Nanobody variants against UPF0122 protein MCORR_v1c00630

The starting design is a 116-residue nanobody (VHH) that sits on a mostly helical surface of UPF0122 protein MCORR_v1c00630, from Entomoplasmataceae. All structures and outcomes described here are computed predictions, and none comes from an experiment.

Target sequence: MMKNRVEKNIEISKLFDCYKNLLTDKQVEYFELYFAEDLSFQEIADEKSISKTAVHDAINKIINILKDLESKLKLSEKKEKINLLLNQYESDNSKINEILQKIKEIN

Starting design: QLQLVESGGGLVQAGGSMRLSCAASGSISDNVYGWHRQAPGKQRELVAAIKNEHIYYDDSVKGRFTISRDNTKNTVYLQMNSLKVEDTAVYYCARLEVMRGNKMYWGQGTQVTVSS

Predicted structure:
């Protein structure tokens, strides 16, 4: 189910981290201006010399593409499951923890 | 080192069909493979992606293009039907390594030209 606004932003940011290399460079830029640099639609519109409506439509399209990719490919869900398992198996054995850390780095 | 080699491009009449192939030098299991295209003056964009049995298509190609794979040949295919002039582009095979920080590996590309 959809969470509150703060949790929603975290959720879409996880999708972006998984899929950003499948987006165009322009799509990545718009996402980062809005979600990472916290520019308003109007501020982005001024920066890009386009209408506020065009910015709104571009941001919504990016969000929909990310959600569609995740509904089909499930990369974010798999990454989260692996991270949860890695965190559960932390140990006092330094050799085991070294292996776990190496797996986390490639996850 | 992973290598991706595309083949099958060329000139085709609008309404026609063409099949692209991408041979990978290693196993294709558990990674995302995709086809991207770049038309002149445009950014490279994702066309289709496959991971095991799960498939994504861009809206512009749904119903016309089919991505598939053959694990025994380590090969990914793009069947393109009902081609349009706007499908003209260099098509690139790509691999996204999910478990290695989502690193992208690219082939050299193959030209597809659709004449009207």
């Amino acid at each position: 189910m959809m969470k509150n606004r703060v949790e929603k932003n975290i959720e879409i940011s996880k999708l972006f981290d998984c899929y950003k290399n499948l987006l165009t460079d322009k799509q990545v830029e718009y996402f980062e201006l809005y979600f990472a640099e916290d520019l308003s639609f109007q501020e982005i519109a001024d920066e890009k010399s386009i209408s506020k409506t065009a910015v709104h439509d571009a941001i919504n399209k990016i969000i929909n593409i990310l959600k569609d990719l995740e509904s089909k490919l499930k990369l974010s869900e798999k990454k989260e499951k692996i991270n949860l398992l890695l965190n559960q198996y932390e140990s006092d054995n330094s050799k085991i923890n070294e292996i776990l850390q190496k797996i986390k780095e490639i996850n | 080192q992973l290598q991706l080699v595309e083949s099958g491009g060329g000139l085709v009449q609008a309404g026609g069909s063409m099949r692209l192939s991408c041979a990978a030098s290693g196993s294709i299991s558990d990674n995302v493979y995709g086809w991207h295209r770049q038309a002149p003056g445009k950014q490279r964009e994702l066309v289709a992606a496959i991971k095991n049995e799960h498939i994504y298509y861009d809206d512009s190609v749904k119903g016309r293009f089919t991505i598939s794979r053959d694990n025994t040949k380590n090969t990914v295919y793009l069947q393109m039907n009902s081609l349009k002039v706007e499908d003209t582009a260099v098509y690139y095979c790509a691999r996204l390594e999910v478990m290695r920080g989502n690193k992208m590996y690219w082939g050299q590309g193959t030209q597809v030209t659709v004449s009207s």

Numbering is sequential along each chain and follows no antibody scheme. The binder's framework residues H36 and L46 and its CDR3 residues L96 and M104 gather around target L22, while binder V32, K51 and V98 lie against target L75. In CDR2, Y56 rests on target D68, L69 and K72. Binder N102 hydrogen bonds to target D17, C18 and N21, and binder Q43 to target T24 and K26. The binder's K51 and K62 sit near like charges, target K78 and K72 respectively.

Each mutant is made from the best design so far, the incumbent, and compared with it. Mutated positions always belong to the binder.

Mutant 1. Y to T at position 56 and M to L at position 104 together greatly reduce predicted binding. In the incumbent, Y56 covers target D68, L69 and K72, and M104 lies against target N21 and L22. Threonine probably cannot span the surface that the ring covers, but the mutant has no reliable pose, and the two effects cannot be separated.

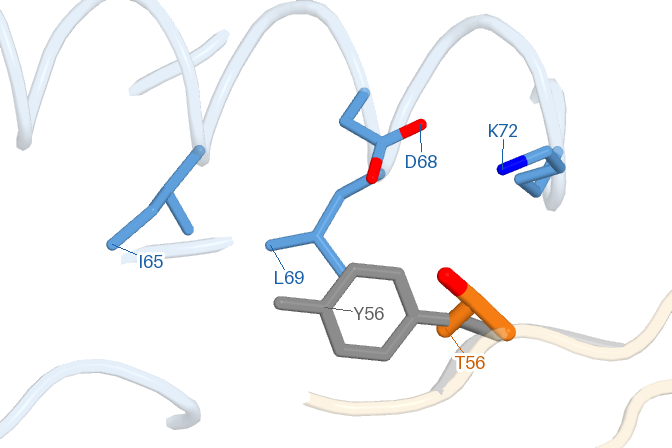
Y to T at position 56, overlaid on the incumbent's pose, with the old side chain in gray, the new one in orange and target I65, D68, L69 and K72 in blue. In every panel, a dashed line is a polar contact in that particular model; the description keeps to bonds found in a majority of the models.

Mutant 2. With V to I at position 98 and M to N at position 99, the binder is predicted to bind much more weakly. Beforehand, V98 touches target L75 and M99 touches target I82 and N107. Afterward the placement is uncertain. Isoleucine may crowd its site, or the shorter, polar asparagine may give up the methionine's nonpolar contact.

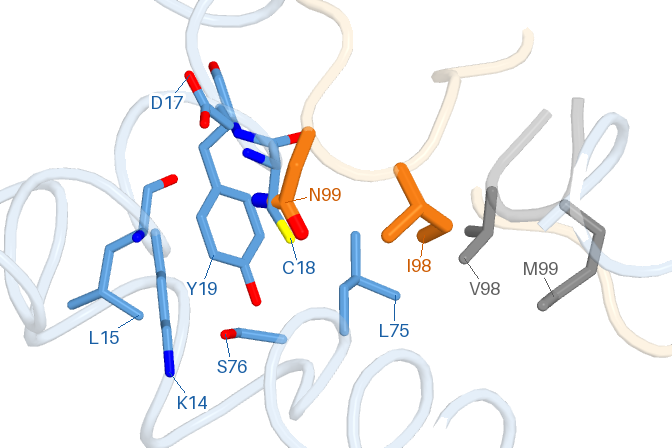
V to I at position 98 and M to N at position 99, overlaid on the incumbent's pose near target residues including C18, Y19 and L75.

Mutant 3. A to L at position 49, paired with L to E at position 96, is computed to be strongly unfavorable. The incumbent's A49 only grazes target L73, while its L96 sits against target L22. No dependable complex emerges. A carboxylate beside a leucine is a plausible cost, though the added bulk at position 49 could also matter.

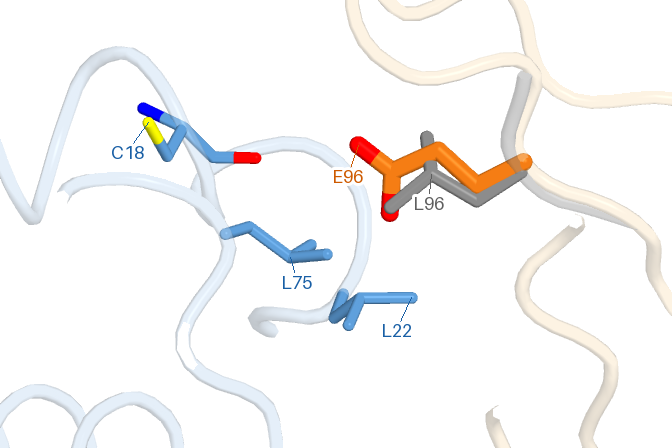
L to E at position 96, overlaid on the incumbent's pose with target C18, L22 and L75.

Mutant 4. Y to P at position 56 underperforms in silico by a wide margin. This single mutation removes the ring that lies across target D68, L69 and K72, and the binder can no longer be placed with confidence. Proline offers much less surface and restricts the backbone, so lost packing and a distorted CDR2 are both possible causes.

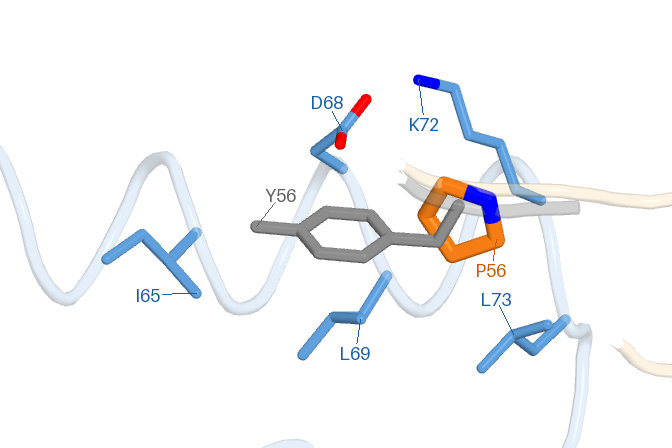
Y to P at position 56, with target I65, D68, L69, K72 and L73.

Mutant 5. V to A at position 98 is predicted to weaken binding. Alanine still reaches target L75, as valine does, but presumably buries less of it. Binder K62 also ceases to sit near the like charge of target K72, yet any relief from that is too small to compensate. The starting design remains the incumbent.

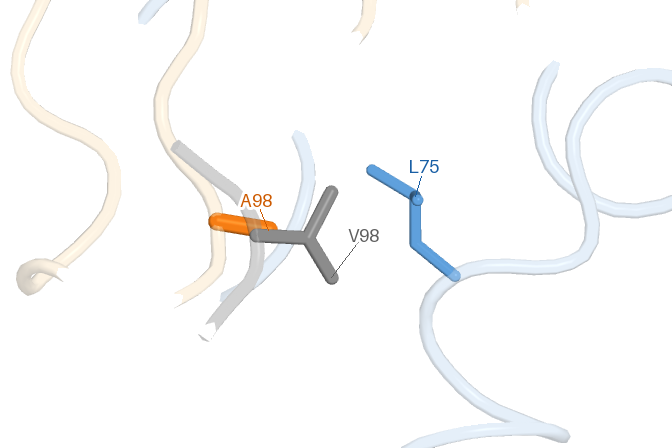
V to A at position 98, beside target L75.

Mutant 6. E to D at position 97 is predicted to strengthen binding. Neither side chain makes a lasting contact with the target, and binder N102 loses its packing against target C18, so the contacts do not explain the gain. The shorter acid may influence how CDR3 holds the neighboring L96 and V98. This mutant becomes the incumbent, and D97 is carried forward.

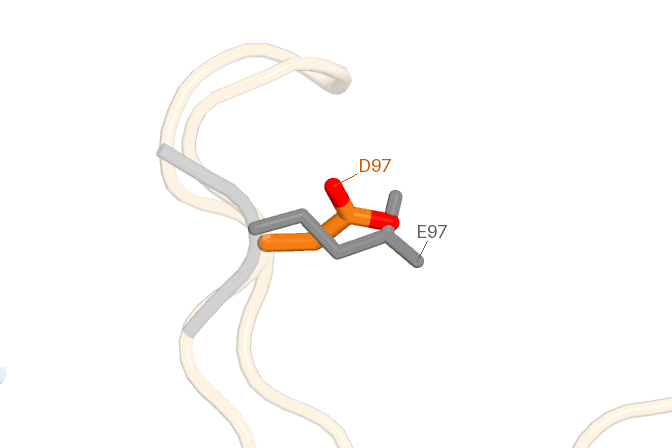
E to D at position 97, with no target residue near enough to be drawn.

Mutant 7. With L to V at position 96, predicted binding is reduced. Leucine fits against target L22, whereas valine, one carbon shorter, only brushes it. Binder N102 also loses its hydrogen bond to the backbone of target D17. Since valine is just as nonpolar in character, the position seems to need leucine's reach as well.

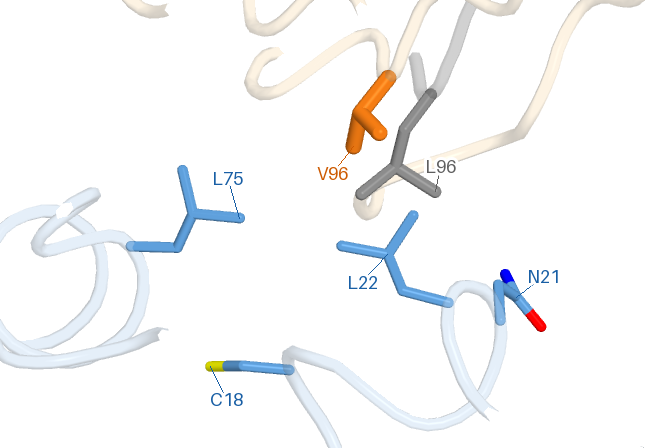
L to V at position 96, with target C18, N21, L22 and L75.

Mutant 8. The combination of H to A at position 54 and L to E at position 96 is predicted to bind far more weakly. H54 skims target K72 and L73, and the alanine settles against L73. The glutamate trades leucine's packing on target L22 for faint contacts with target C18, N21, L22 and L75. As in mutant 3, a charge in this largely nonpolar patch is the likely problem, although E96 is never tested alone.

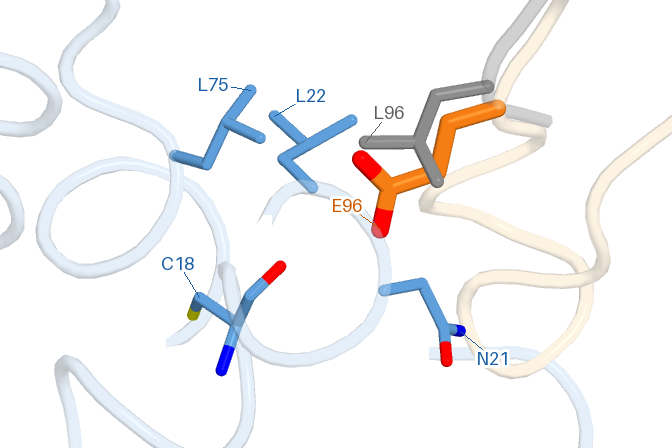
L to E at position 96, among target C18, N21, L22 and L75.

Mutant 9. Y to E at position 56 with N to S at position 102 sharply reduces predicted binding. The incumbent's Y56 rests on target D68, L69 and K72, and its N102 hydrogen bonds to the backbone of target D17 and C18. Glutamate may be repelled by target D68, and serine may be too short for those bonds. Without a trustworthy pose, neither idea can be checked.

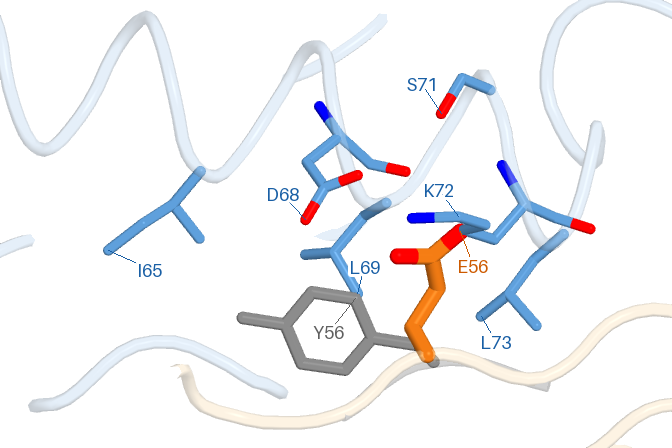
Y to E at position 56, overlaid on the incumbent's pose near target residues including D68, L69 and K72.

Mutant 10. Y to F at position 56 and L to I at position 96 are computed to be unfavorable as a pair. Phenylalanine keeps the contacts with target D68, L69 and K72, and isoleucine keeps the one with target L22. Binder N102, however, loses its bond to the backbone of target D17. The same loss in mutant 7 suggests that a beta-branched residue at 96 shifts CDR3, though the missing tyrosine hydroxyl may contribute.

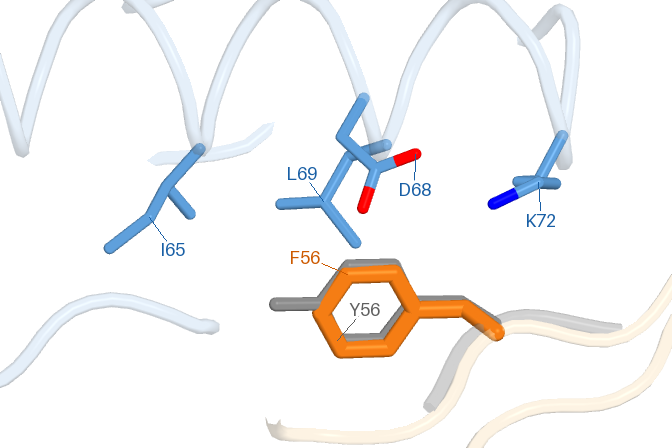
Y to F at position 56, with target I65, D68, L69 and K72.

Mutant 11. M to Q at position 104 underperforms the incumbent in silico. Methionine's packing against target N21 and L22 gives way to a hydrogen bond with the backbone of N21, and binder N102 regains its packing against target C18. These gains apparently do not repay the loss of nonpolar cover over target L22.

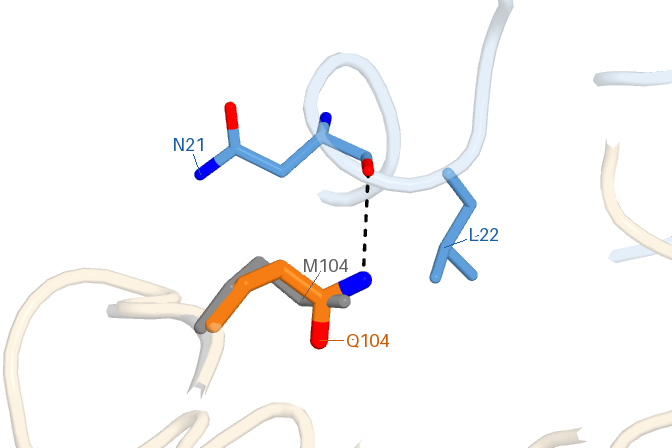
M to Q at position 104, beside target N21 and L22.

Mutant 12. After H to W at position 54, the binder is predicted to bind more weakly. Histidine lightly touches target K72 and L73, while tryptophan lies firmly against K72, and binder N102 again packs against target C18. The added contacts do not account for the decline. One possibility is that CDR2 accommodates the large ring poorly.

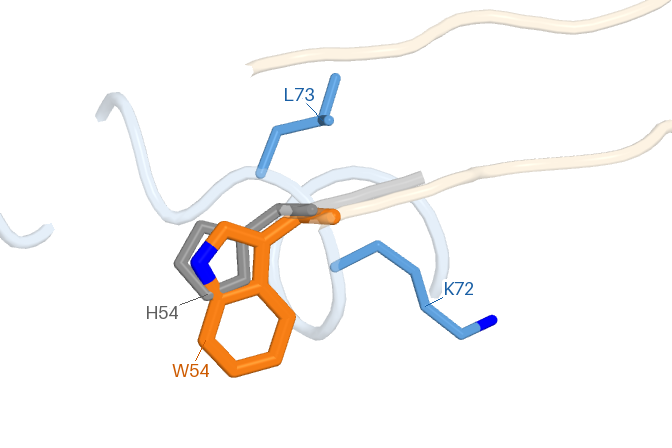
H to W at position 54, beside target K72 and L73.

Mutant 13. Y to K at position 56 plus N to S at position 102 is predicted to weaken binding severely. Both the ring on target D68, L69 and K72 and the amide bonded to target D17 and C18 are removed, and no clear binding mode remains. Lysine could in principle pair with target D68, but it fares much like glutamate in mutant 9. Neither charge seems to make up for what the two mutants lose.

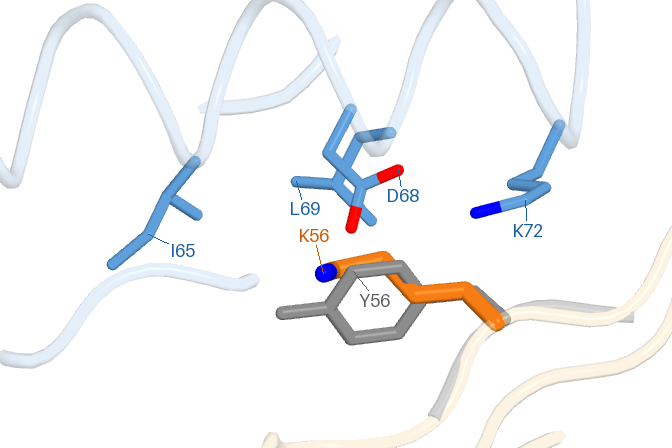
Y to K at position 56, overlaid on the incumbent's pose with target I65, D68, L69 and K72.

Mutant 14. Y to E at position 56, together with L to I at position 96, is computed to be highly unfavorable. The pose is too uncertain to show what becomes of the old contacts with target D68, L69, K72 and L22. Mutant 10 carries the same isoleucine, keeps its pose and loses less, so the additional decline points to glutamate in place of an aromatic ring.

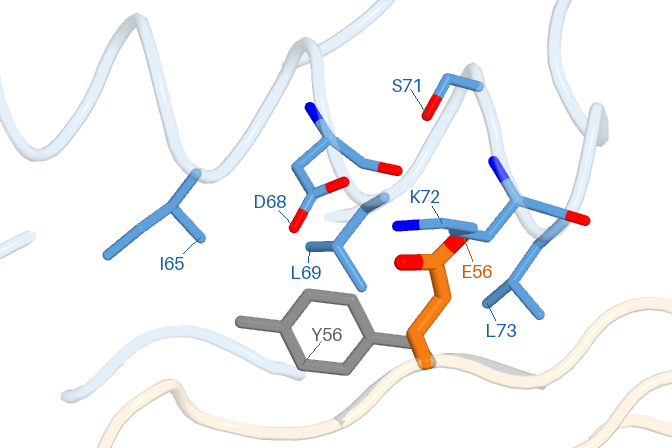
Y to E at position 56, superimposed on the incumbent's pose with target I65, D68, L69, S71, K72 and L73.

Mutant 15. With Y to F at position 56 and V to A at position 98, predicted binding is reduced. The ring still lies on target D68, L69 and K72, but alanine gives up valine's contact with target L75 and only grazes target I106. The alanine is already unfavorable alone in mutant 5, so it may explain the loss, and any cost of phenylalanine stays unresolved.

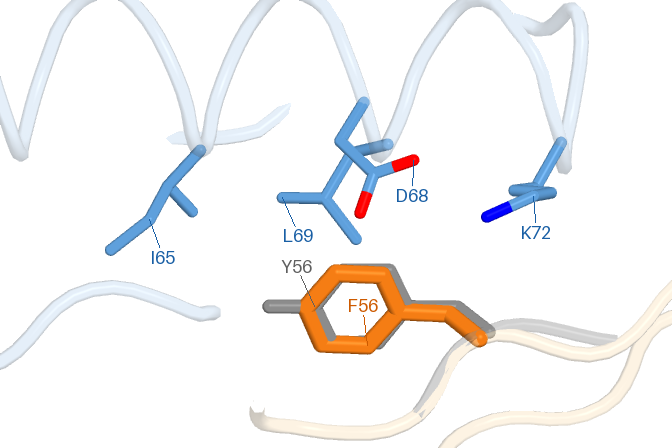
Y to F at position 56, next to target I65, D68, L69 and K72.

Mutant 16. Y to M at position 56 combined with V to I at position 98 underperforms heavily in silico. The old side chains meet target D68, L69 and K72 and target L75 respectively, and the new ones cannot be placed reliably. Flexible methionine may be a poor substitute for a flat ring. However, I98 also appears in the large loss of mutant 2, so either mutation could be responsible.

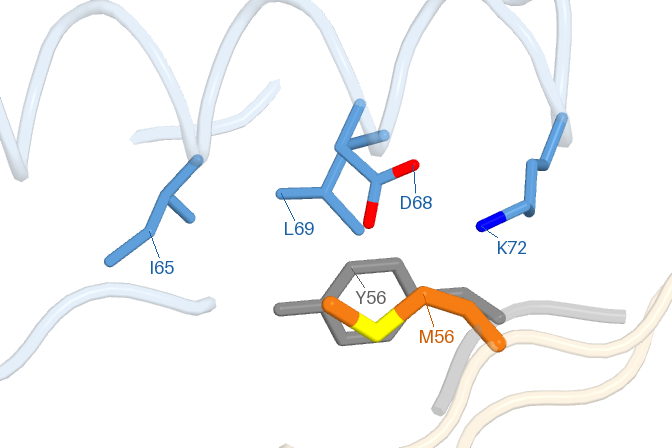
Y to M at position 56, overlaid on the incumbent's pose with target I65, D68, L69 and K72.

Mutant 17. Y to H at position 56 yields a binder predicted to bind much more weakly. With tyrosine gone from target D68, L69 and K72, the complex has no well-defined arrangement. Histidine is aromatic but smaller and more polar than phenylalanine, which preserves those contacts. The site therefore appears to need a broad, mostly nonpolar ring.

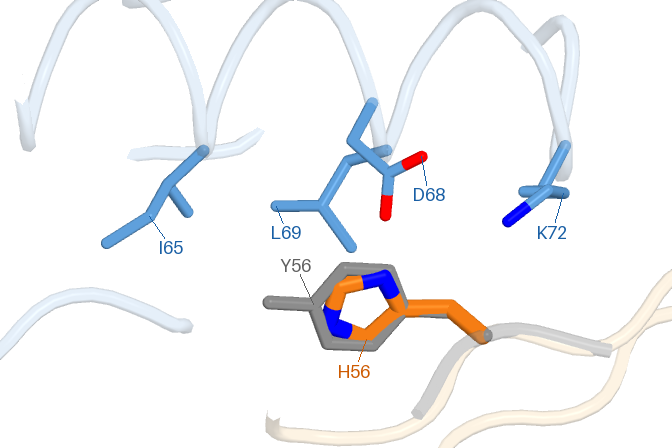
Y to H at position 56, overlaid on the incumbent's pose with target I65, D68, L69 and K72.

Mutant 18. H to G at position 54 and I to V at position 55 greatly improve predicted binding. Before and after, position 54 only skims target K72 and L73, and position 55 only skims K72, so the contacts offer no explanation. Glycine may let the CDR2 turn relax just ahead of Y56, but neither mutation is tested alone. Both are carried forward in the new incumbent.

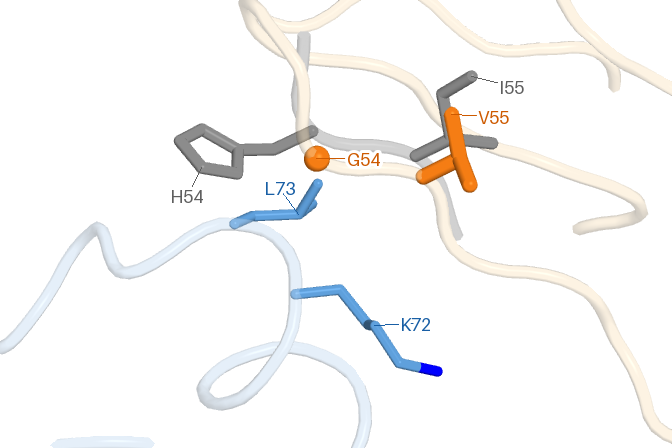
H to G at position 54 and I to V at position 55, with target K72 and L73.

Mutant 19. V to Q at position 55 leaves predicted binding essentially unchanged. Glutamine, like valine, makes only marginal contact with target K72, which probably explains why a longer, polar side chain is tolerated. The incumbent keeps V55.

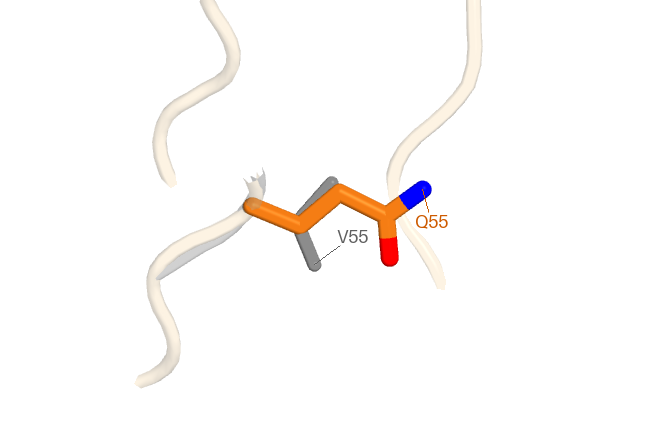
V to Q at position 55, with no target residue near enough to be drawn.

The best design of the series is mutant 18, which carries G54, V55 and D97 and is predicted to bind far more tightly than the start.

Final design: QLQLVESGGGLVQAGGSMRLSCAASGSISDNVYGWHRQAPGKQRELVAAIKNEGVYYDDSVKGRFTISRDNTKNTVYLQMNSLKVEDTAVYYCARLDVMRGNKMYWGQGTQVTVSS

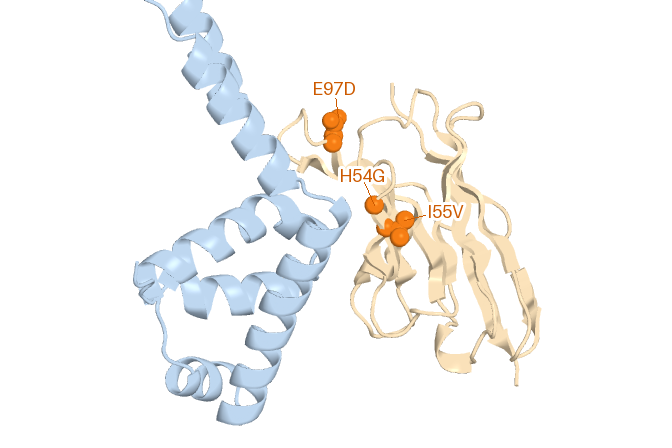
The whole final complex, with the target in pale blue, the binder in pale orange and the side chains that differ from the start as orange spheres.

The final interface is modelled with confidence and retains the packing around target L22, L69 and L75. Binder K62, which starts near the like charge of target K72, now forms a salt bridge with target D68. Binder M99 is no longer among the main contacts.

Against this target, the predictions favor a binder that covers those three leucines with well-fitted, largely nonpolar side chains. Binder position 56 needs a broad aromatic ring over target D68, L69 and K72, with tyrosine the best supported and phenylalanine the only tested replacement that holds the pose. Target L22 is best served by leucine at binder position 96 and methionine at 104, and target L75 by valine at 98. Binder N102 supplies hydrogen bonds to the target backbone, though its contribution is not isolated.

Away from these contacts, the predictions favor the shorter aspartate at binder position 97, and glycine at 54 together with valine or glutamine at 55. They argue against small, charged or flexible residues and histidine at 56, against shortening 96 or 98, against an acid at 96 or glutamine at 104, and against tryptophan at 54.